# Reviewing a minibinder for an Actinomycetes pyridoxamine 5'-phosphate oxidase family protein

The target was a pyridoxamine 5'-phosphate oxidase family protein from Actinomycetes, and the binder a helical miniprotein of 90 residues.

Target sequence: MTPRDDLAEMARHVMDSHRYLTLGTTEPDGRPRVSPVYFTHADYRDIYWVSSPTAHHSANIAERPAVALVIFDSTAPVGQGRAVYIDARASVVDDAELPRRCAEAFGRADGKGATAFEPHELRGDADLRLYHARATSHEVHIPGRDPVHGTGVDTRRPVTL

Starting binder: MEKEALKALKIFLKLLKKYSDVDELIEEFAKEVIKVFKKAGYKNVDEDEIEYTVAVAVRVLAAELMDGTGIDLEKEVLKFLDKLARKAKQ

Predicted complex (target, then binder):
């Protein structure tokens, strides 16, 4: 494993070991809003969550699709921080794309056909929708004392996932 | 609407009062759903599917509750339980 592969693996581990992310969206007046969502992903670049279309973050995304995401371990000991920061563009999944996107978001890793949410549950008069964010960048937190990558101060570095 | 889904909903509401940790709630709720369906004689009880669906659905709904969107928790839980019951009955 090369040093770059190690950084990417650090980022993958954070994304695979957490169930929730903090989603940053922009209010109509430009003020930031943060919202917790349960998320899944396909290959770390296509990120999914289910929310009401009337949620503040859903309304924000409908008008301003640029979002920021962070996944972090709030219980990490001092100096052992783990986090991934993601810039993305988000949107509600169109009805025509729901079969594919539901399979990506909720398909089981073992290949069985079970899907926690099916397309008809996420359209029409349903109270919930599927949201998709396409990541444009990932950064991983590097503790300053990390034995391979540490420089004595905590930093973030871009990774390609 | 399957009557076993309604029975499982009543169990969910009791467990919600008992468990504050979402992972513990999910684990116990999935066990109870499986028990209800097997006791009803359902022929296609897929325990892994039930565990997975319960885990994802409850986590989605918990985030919606935390965000304060006005989601009707009982209605949404009943929807996924009815789906699971119909699949297990097949």
């Amino acid at each position: 494993m090369t040093p770059r592969d190690d950084l990417a693996e650090m980022a993958r581990h954070v994304m695979d070991s957490h169930r929730y992310l903090t989603l940053g969206t922009t209010e109509p007046d430009g003020r930031p809003r943060v919202s917790p969502v349960y998320f899944t992903h396909a290959d770390y670049r296509d990120i999914y969550w289910v929310s009401s279309p009337t949620a503040h973050h859903s309304a924000n995304i409908a008008e301003r699709p640029a979002v920021a995401l962070v996944i972090f371990d709030s219980t990490a000991p001092v100096g052992q921080g783990r986090a991934v920061y993601i810039d993305a563009r988000a949107s509600v999944v169109d009805d025509a794309e729901l079969p594919r996107r539901c399979a990506e978001a909720f398909g089981r890793a073992d290949g069985k056909g079970a899907t926690a949410f099916e397309p008809h549950e996420l359209r029409g008069d349903a109270d919930l929708r599927l949201y998709h964010a396409r990541a444009t960048s990932h950064e991983v937190h590097i503790p300053g004392r990390d034995p391979v990558h540490g420089t004595g101060v905590d930093t973030r570095r871009p990774v390609t996932l | 609407m399957e009557k076993e889904a309604l029975k499982a909903l009543k169990i969910f509401l009791k467990l919600l009062k008992k468990y504050s940790d979402v992972d513990e709630l999910i684990e116990e709720f999935a066990k109870e759903v499986i028990k209800v369906f097997k006791k009803a004689g359902y022929k296609n009880v897929d325990e892994d599917e039930i565990e997975y669906t319960v885990a994802v659905a409850v986590r989605v709904l918990a985030a919606e509750l935390m965000d304060g969107t006005g989601i009707d928790l009982e209605k949404e839980v009943l929807k996924f339980l009815d789906k699971l019951a119909r699949k297990a009955k097949q």

The target's site combined a largely hydrophobic patch (Tyr20, Pro36, Val37, Tyr38, Val50, Phe106, Ala116, Phe117, Leu128) with polar Ser51 and Ser52 and charged Arg19, Arg108, Glu118, Glu121 and Asp127. The binder met it mainly through helices 3 and 4.

All structures and effects described here were predicted, and none was measured. Each step mutated the parent, meaning the best design so far, and its mutations were carried forward only where stated.

## Step 1: D23Y

Asp23, in binder helix 2, formed a salt bridge with the target's Arg19. With tyrosine there, the design ranked far worse and could not be placed reliably. The bulky ring may have fitted poorly.

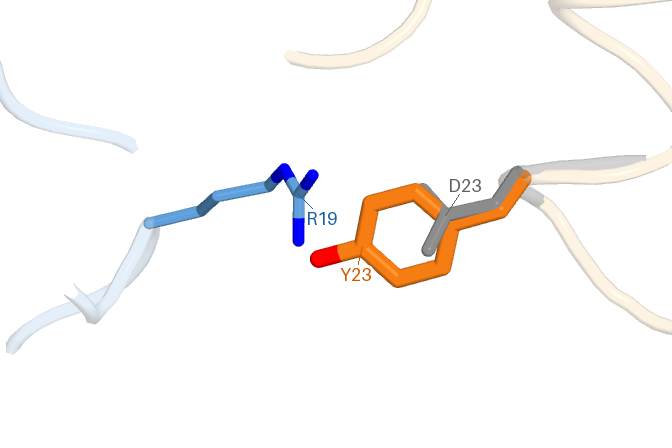
D23Y near Arg19, overlaid on the parent's pose, with the old side chain gray, the new one orange and target residues blue. Only one of the repeated predictions is pictured each time, with dashes for its possible hydrogen bonds; the text counts only contacts that most of the models share.

## Step 2: M66I

Met66, late in binder helix 3, rested against the target's Pro36. Isoleucine was predicted to impair binding severely, leaving no dependable pose. Its branched side chain perhaps lacked methionine's flexible reach.

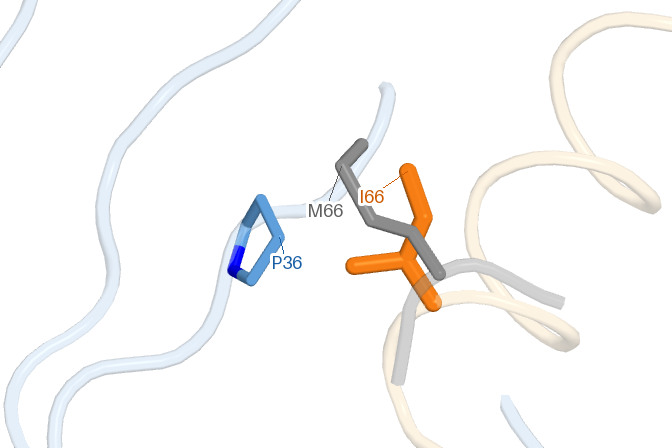
M66I beside target Pro36, overlaid on the parent's pose.

## Step 3: A57H

The binder's Ala57, in helix 3, only grazed the target's Phe117. Histidine was predicted to improve binding, and this design became the parent. The ring lay against Phe117 and hydrogen-bonded to the backbone of target Ala116, probably outweighing packing lost by binder Thr53 and Lys83.

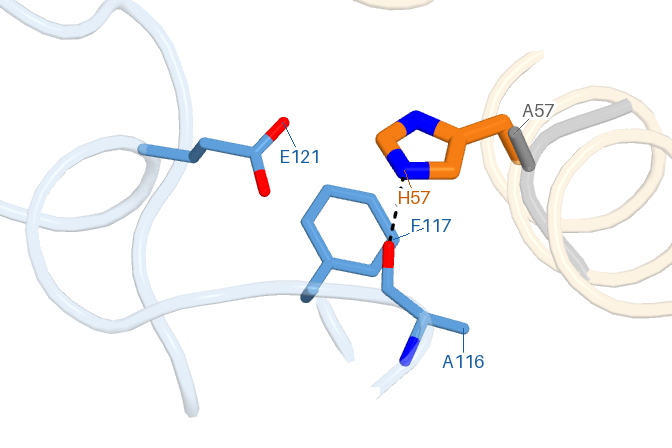
A57H with target Ala116, Phe117 and Glu121.

## Step 4: D48Q/K83F

Binder Asp48 (helix 3) brushed target Arg108, while Lys83 (helix 4) bonded to the target's Ala116 backbone and Glu121 carboxylate. The ranking hardly moved. Gln48 hydrogen-bonded to Arg108 and Phe83 met target Glu118 and His120, so gains may have balanced losses.

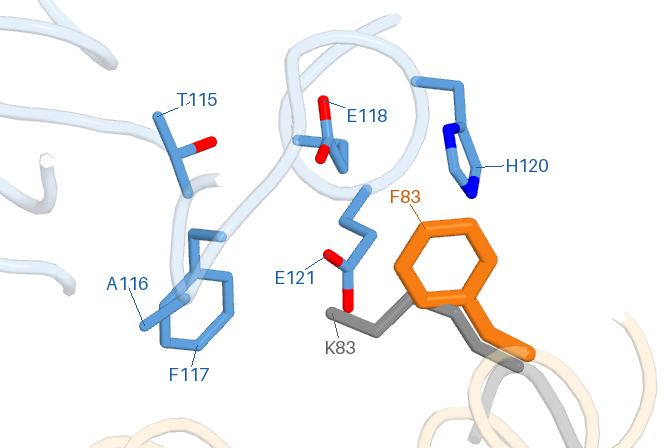
K83F along the target stretch from Thr115 to Glu121.

## Step 5: V22E/D23A

In binder helix 2, Val22 had no lasting target contact and Asp23 paired with target Arg19. The double mutant was predicted to bind more tightly and replaced the parent. Glu22 lay against target Tyr20 and hydrogen-bonded to it, and binder Asp46 and Lys79 gained salt bridges. Together these plausibly outweighed the lost Arg19 pairing.

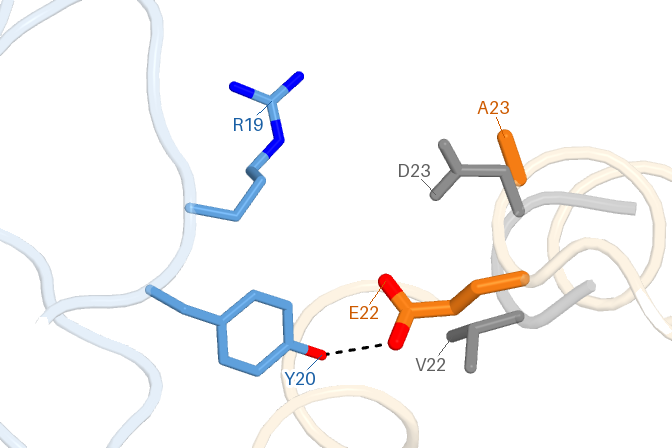
V22E/D23A with target Arg19 and Tyr20.

## Step 6: E22M/V56I

Binder Glu22 held target Tyr20, and Val56 (helix 3) sat against the target's Phe106, Ala116 and Phe117. Together the mutations were predicted to diminish binding. Ile56 additionally reached target Tyr38, but Met22 let go of Tyr20, the likelier cause, though neither mutation was tested alone.

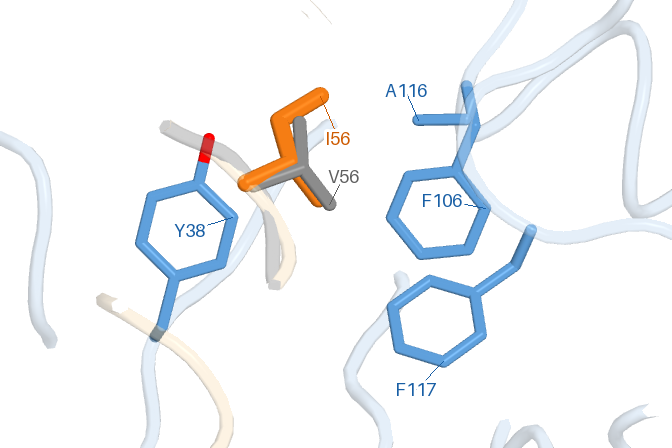
V56I among target Tyr38, Phe106, Ala116 and Phe117.

## Step 7: V60Y/A62F

In binder helix 3, Val60 nestled among target Tyr38, Val50 and Phe117, while Ala62 skimmed target Tyr20. This pair ranked far worse. Tyr60 traded Tyr38 for target Leu128, Phe62 gained nothing, and binder Glu64 lost its contacts. The added bulk may have displaced the helix.

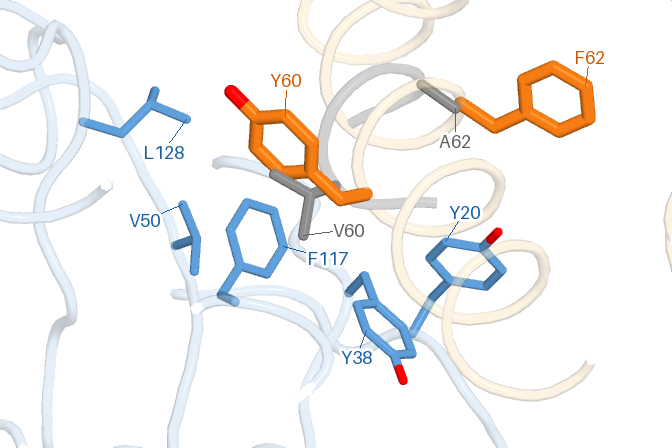
V60Y/A62F with target Tyr20, Tyr38, Val50, Phe117 and Leu128.

## Step 8: V56I/E76R

Binder Val56 touched the hydrophobic patch, and Glu76 (helix 4) faced the like charge of target Asp127. The combination was predicted to be harmless, without benefit. Ile56 again reached target Tyr38, and Arg76 formed a salt bridge with Asp127. Hydrogen bonds lost by binder Arg59 and Glu64 possibly cancelled these gains.

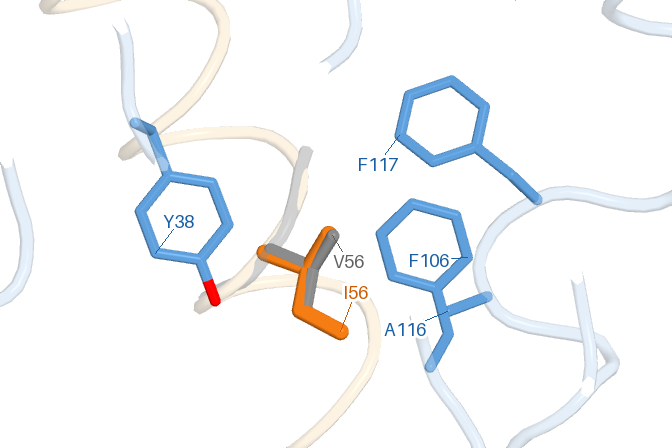
V56I with target Tyr38, Phe106, Ala116 and Phe117.

## Step 9: T69V

Thr69, in the binder loop after helix 3, touched target Ala55. The valine variant was predicted to bind more weakly. It swapped a hydroxyl for a methyl but still touched Ala55, so the contacts did not explain the result.

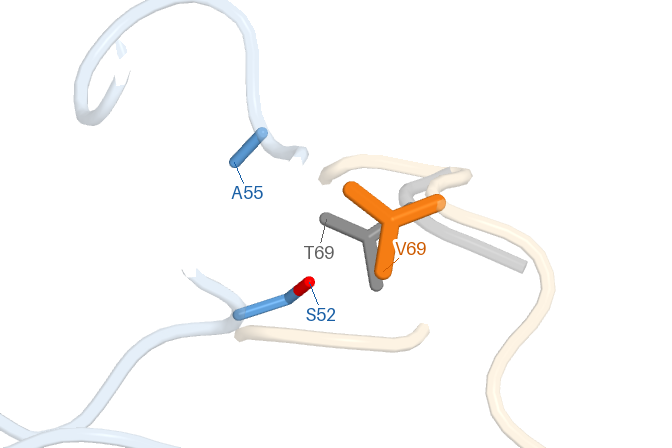
T69V near target Ser52 and Ala55.

## Step 10: D46N

Asp46, in a binder loop, formed a salt bridge with target Arg108. Asparagine ranked about level with the parent. The contact disappeared, suggesting that this bridge contributed little.

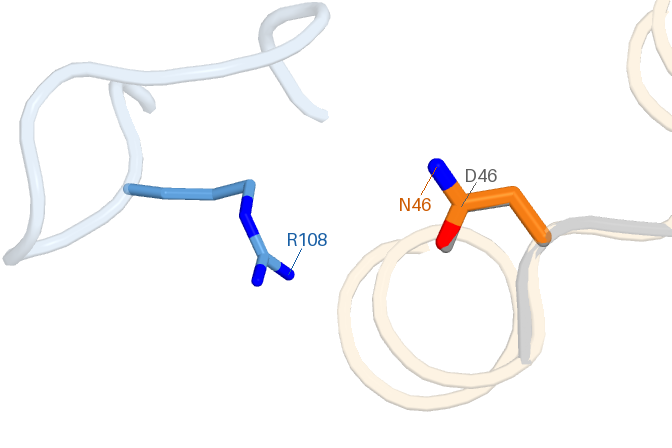
D46N with target Arg108.

## Step 11: A62T/A63E

In binder helix 3, Ala62 scarcely reached target Tyr20 and Ala63 sat against target Val37. Mutating both was predicted to be very harmful, and no reliable pose emerged. A carboxylate forced against a hydrophobic surface was a plausible cause, although Thr62 may have contributed.

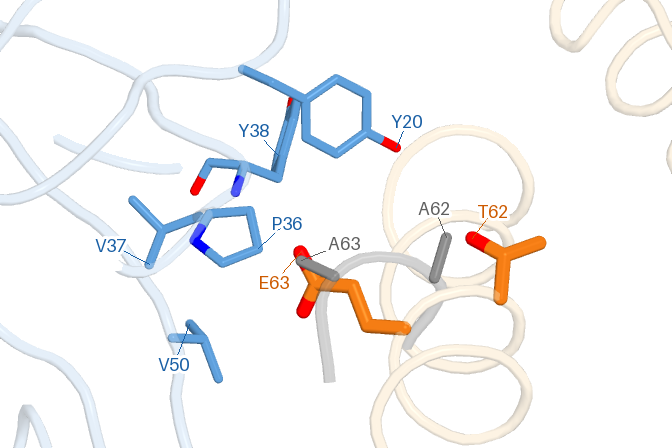
A62T/A63E near target Tyr20, Val37 and Tyr38, overlaid on the parent's pose.

## Step 12: E64Y/K79R

Binder Glu64 (helix 3) touched the target's Ser51 and Leu128 and hydrogen-bonded to its Ser52 backbone. Lys79 (helix 4) paired with target Asp127. The variant ranked worse. Tyr64 merely leaned on Ser52, Arg79 hardly reached Asp127, and binder Met66 left target Pro36. The lost polar bonds probably mattered.

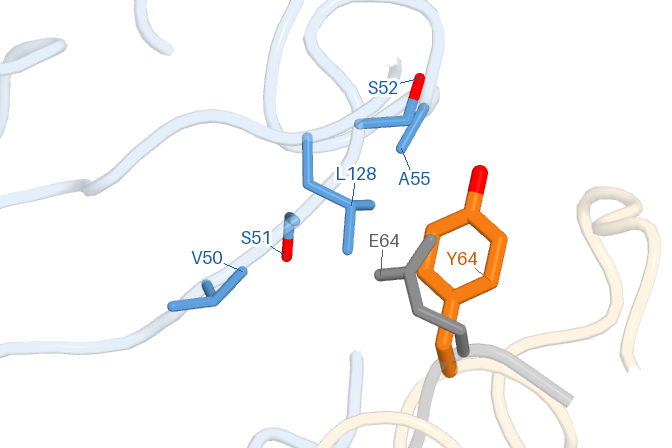
E64Y near target Ser51, Ser52 and Leu128.

## Step 13: E76Q

Binder Glu76 lay against target Asp127, acid beside acid. Glutamine left predicted binding essentially unchanged. It hydrogen-bonded to Asp127, but binder Lys79 lost its bridge there, perhaps an even exchange.

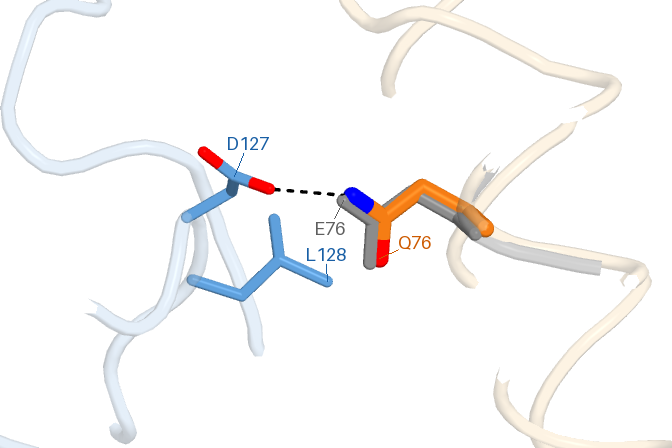
E76Q with target Asp127 and Leu128.

## Step 14: E64R/M66L

Binder Glu64 engaged target Ser51, Ser52 and Leu128, and Met66 covered target Pro36. Predicted binding was sharply diminished, and the binder's placement became uncertain. Either the longer, oppositely charged arginine or the branched leucine could have been responsible.

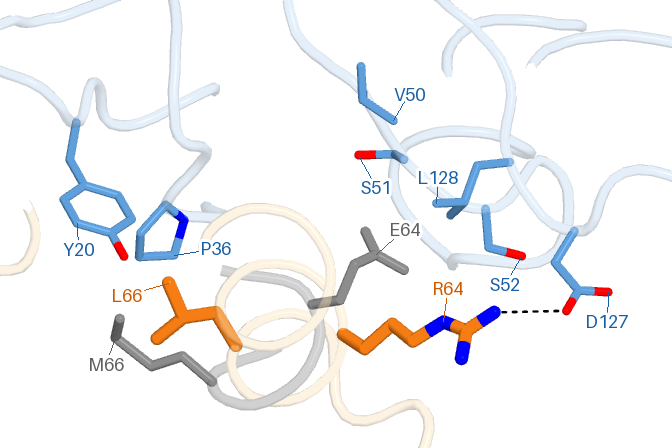
E64R/M66L near target Pro36, Ser51, Ser52 and Leu128, overlaid on the parent's pose.

## Step 15: R59V/E64Q

Binder Arg59 (helix 3) stretched across target Arg19, Tyr20 and Tyr38, bonding to the Tyr20 backbone, while Glu64 engaged the target's serines. This design was predicted to bind much more weakly. Gln64 preserved glutamate's contacts, whereas Val59 lost Arg19 and the backbone bond, and binder Met66 and Ile71 lost packing. Arginine's reach may have been worth the nearby like charge, though its effect was not isolated.

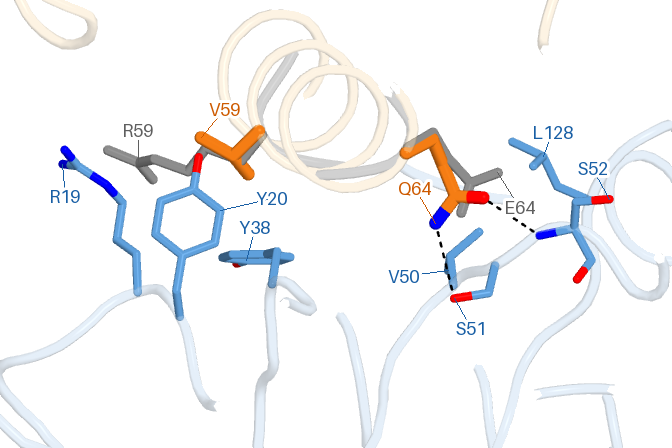
R59V/E64Q with target Arg19, Tyr20, Tyr38, Ser51 and Ser52.

## Step 16: L16K/A23D

Neither Leu16 (binder helix 1) nor Ala23 contacted the target consistently. These mutations were predicted to boost binding and were carried forward. Asp23 restored the salt bridge to target Arg19, and binder Asp67 gained a hydrogen bond to the target's His57. Those bonds probably helped, though Lys16, also without lasting contact, may have acted indirectly.

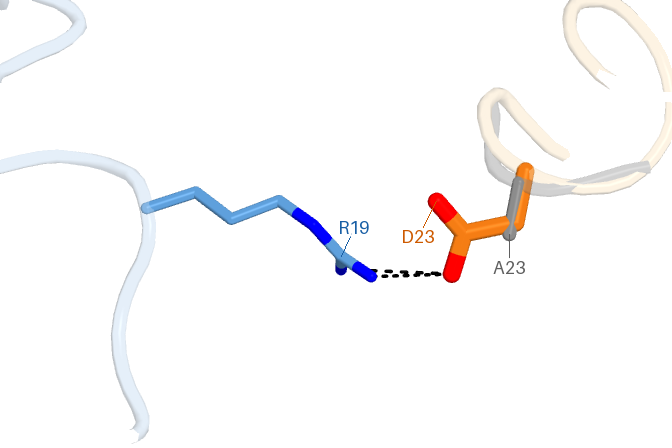
A23D with target Arg19.

## Step 17: E22V/H57A

Binder Glu22 held target Tyr20, and the binder's His57 engaged target Ala116 and Phe117. Reverting both ranked far worse. Their hydrogen bonds vanished and binder Ala63 lost its packing, suggesting that one or both had helped seat the binder.

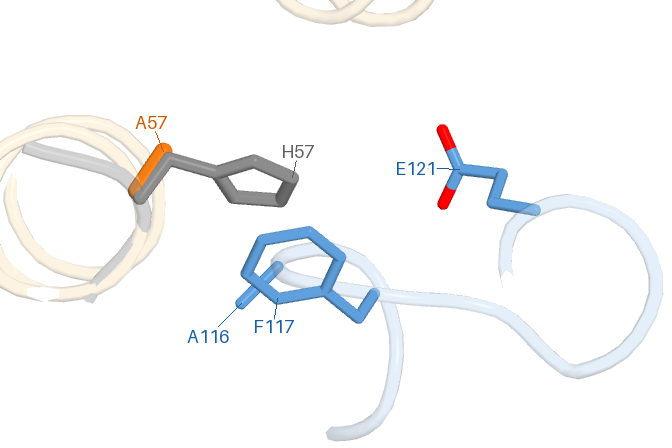
H57A with target Ala116, Phe117 and Glu121.

## Step 18: V60T/D67K

Binder Val60 occupied the hydrophobic patch, and Asp67 (helix 3) touched the target's Pro36 and bonded to its His57. The pair was predicted to impair binding greatly and gave no trustworthy pose. A buried hydroxyl, the charge reversal, or both may have been to blame.

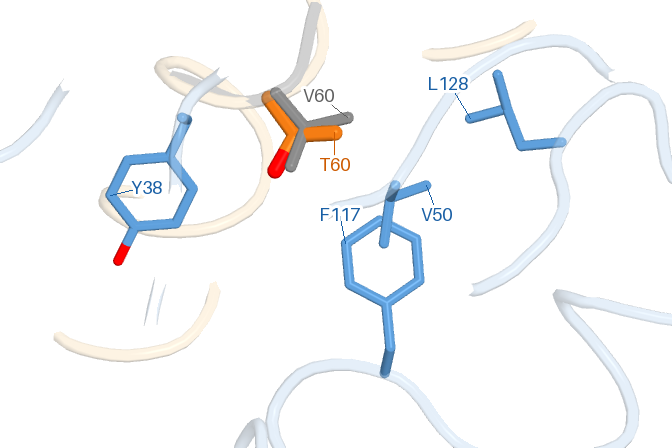
V60T among target Tyr38, Val50, Phe117 and Leu128, overlaid on the parent's pose.

## The final design: L16K/V22E/A57H

The best design came from step 16. It ranked far better than the start, and its interface was predicted with confidence.

Final binder: MEKEALKALKIFLKLKKKYSDEDELIEEFAKEVIKVFKKAGYKNVDEDEIEYTVAVHVRVLAAELMDGTGIDLEKEVLKFLDKLARKAKQ

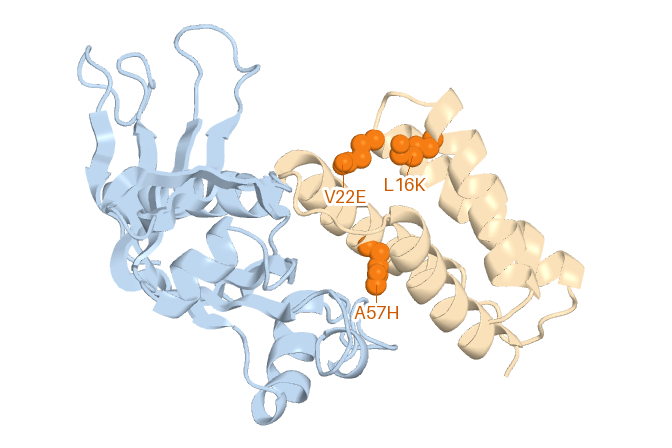
The final complex, with the target pale blue, the binder pale orange and side chains differing from the start as orange spheres.

## What this target wants from a binder

The predictions favored an interface carried by binder helix 3, with compact nonpolar side chains at 56, 60 and 63, flexible methionine at 66 and long arginine at 59. Hydrogen bonds came from binder Tyr52 (never varied), His57, Glu64 and Asp67, with histidine at 57 the only gain traced to a single mutation.

In helix 2, they favored acids at 22 and 23, facing target Tyr20 and Arg19. Binder lysines 75, 79, 83 and 87 matched the target's acids, although variants changing 46, 48, 76 or 83 ranked about level.

The predictions argued against tyrosine at 23, isoleucine at 66 and valine at 69. Less certainly, because the mutations came in pairs, they disfavored hydrophobic residues at 22, a short side chain at 59, bulk or polarity at 60, charge at 63, replacing Glu64, and lysine at 67.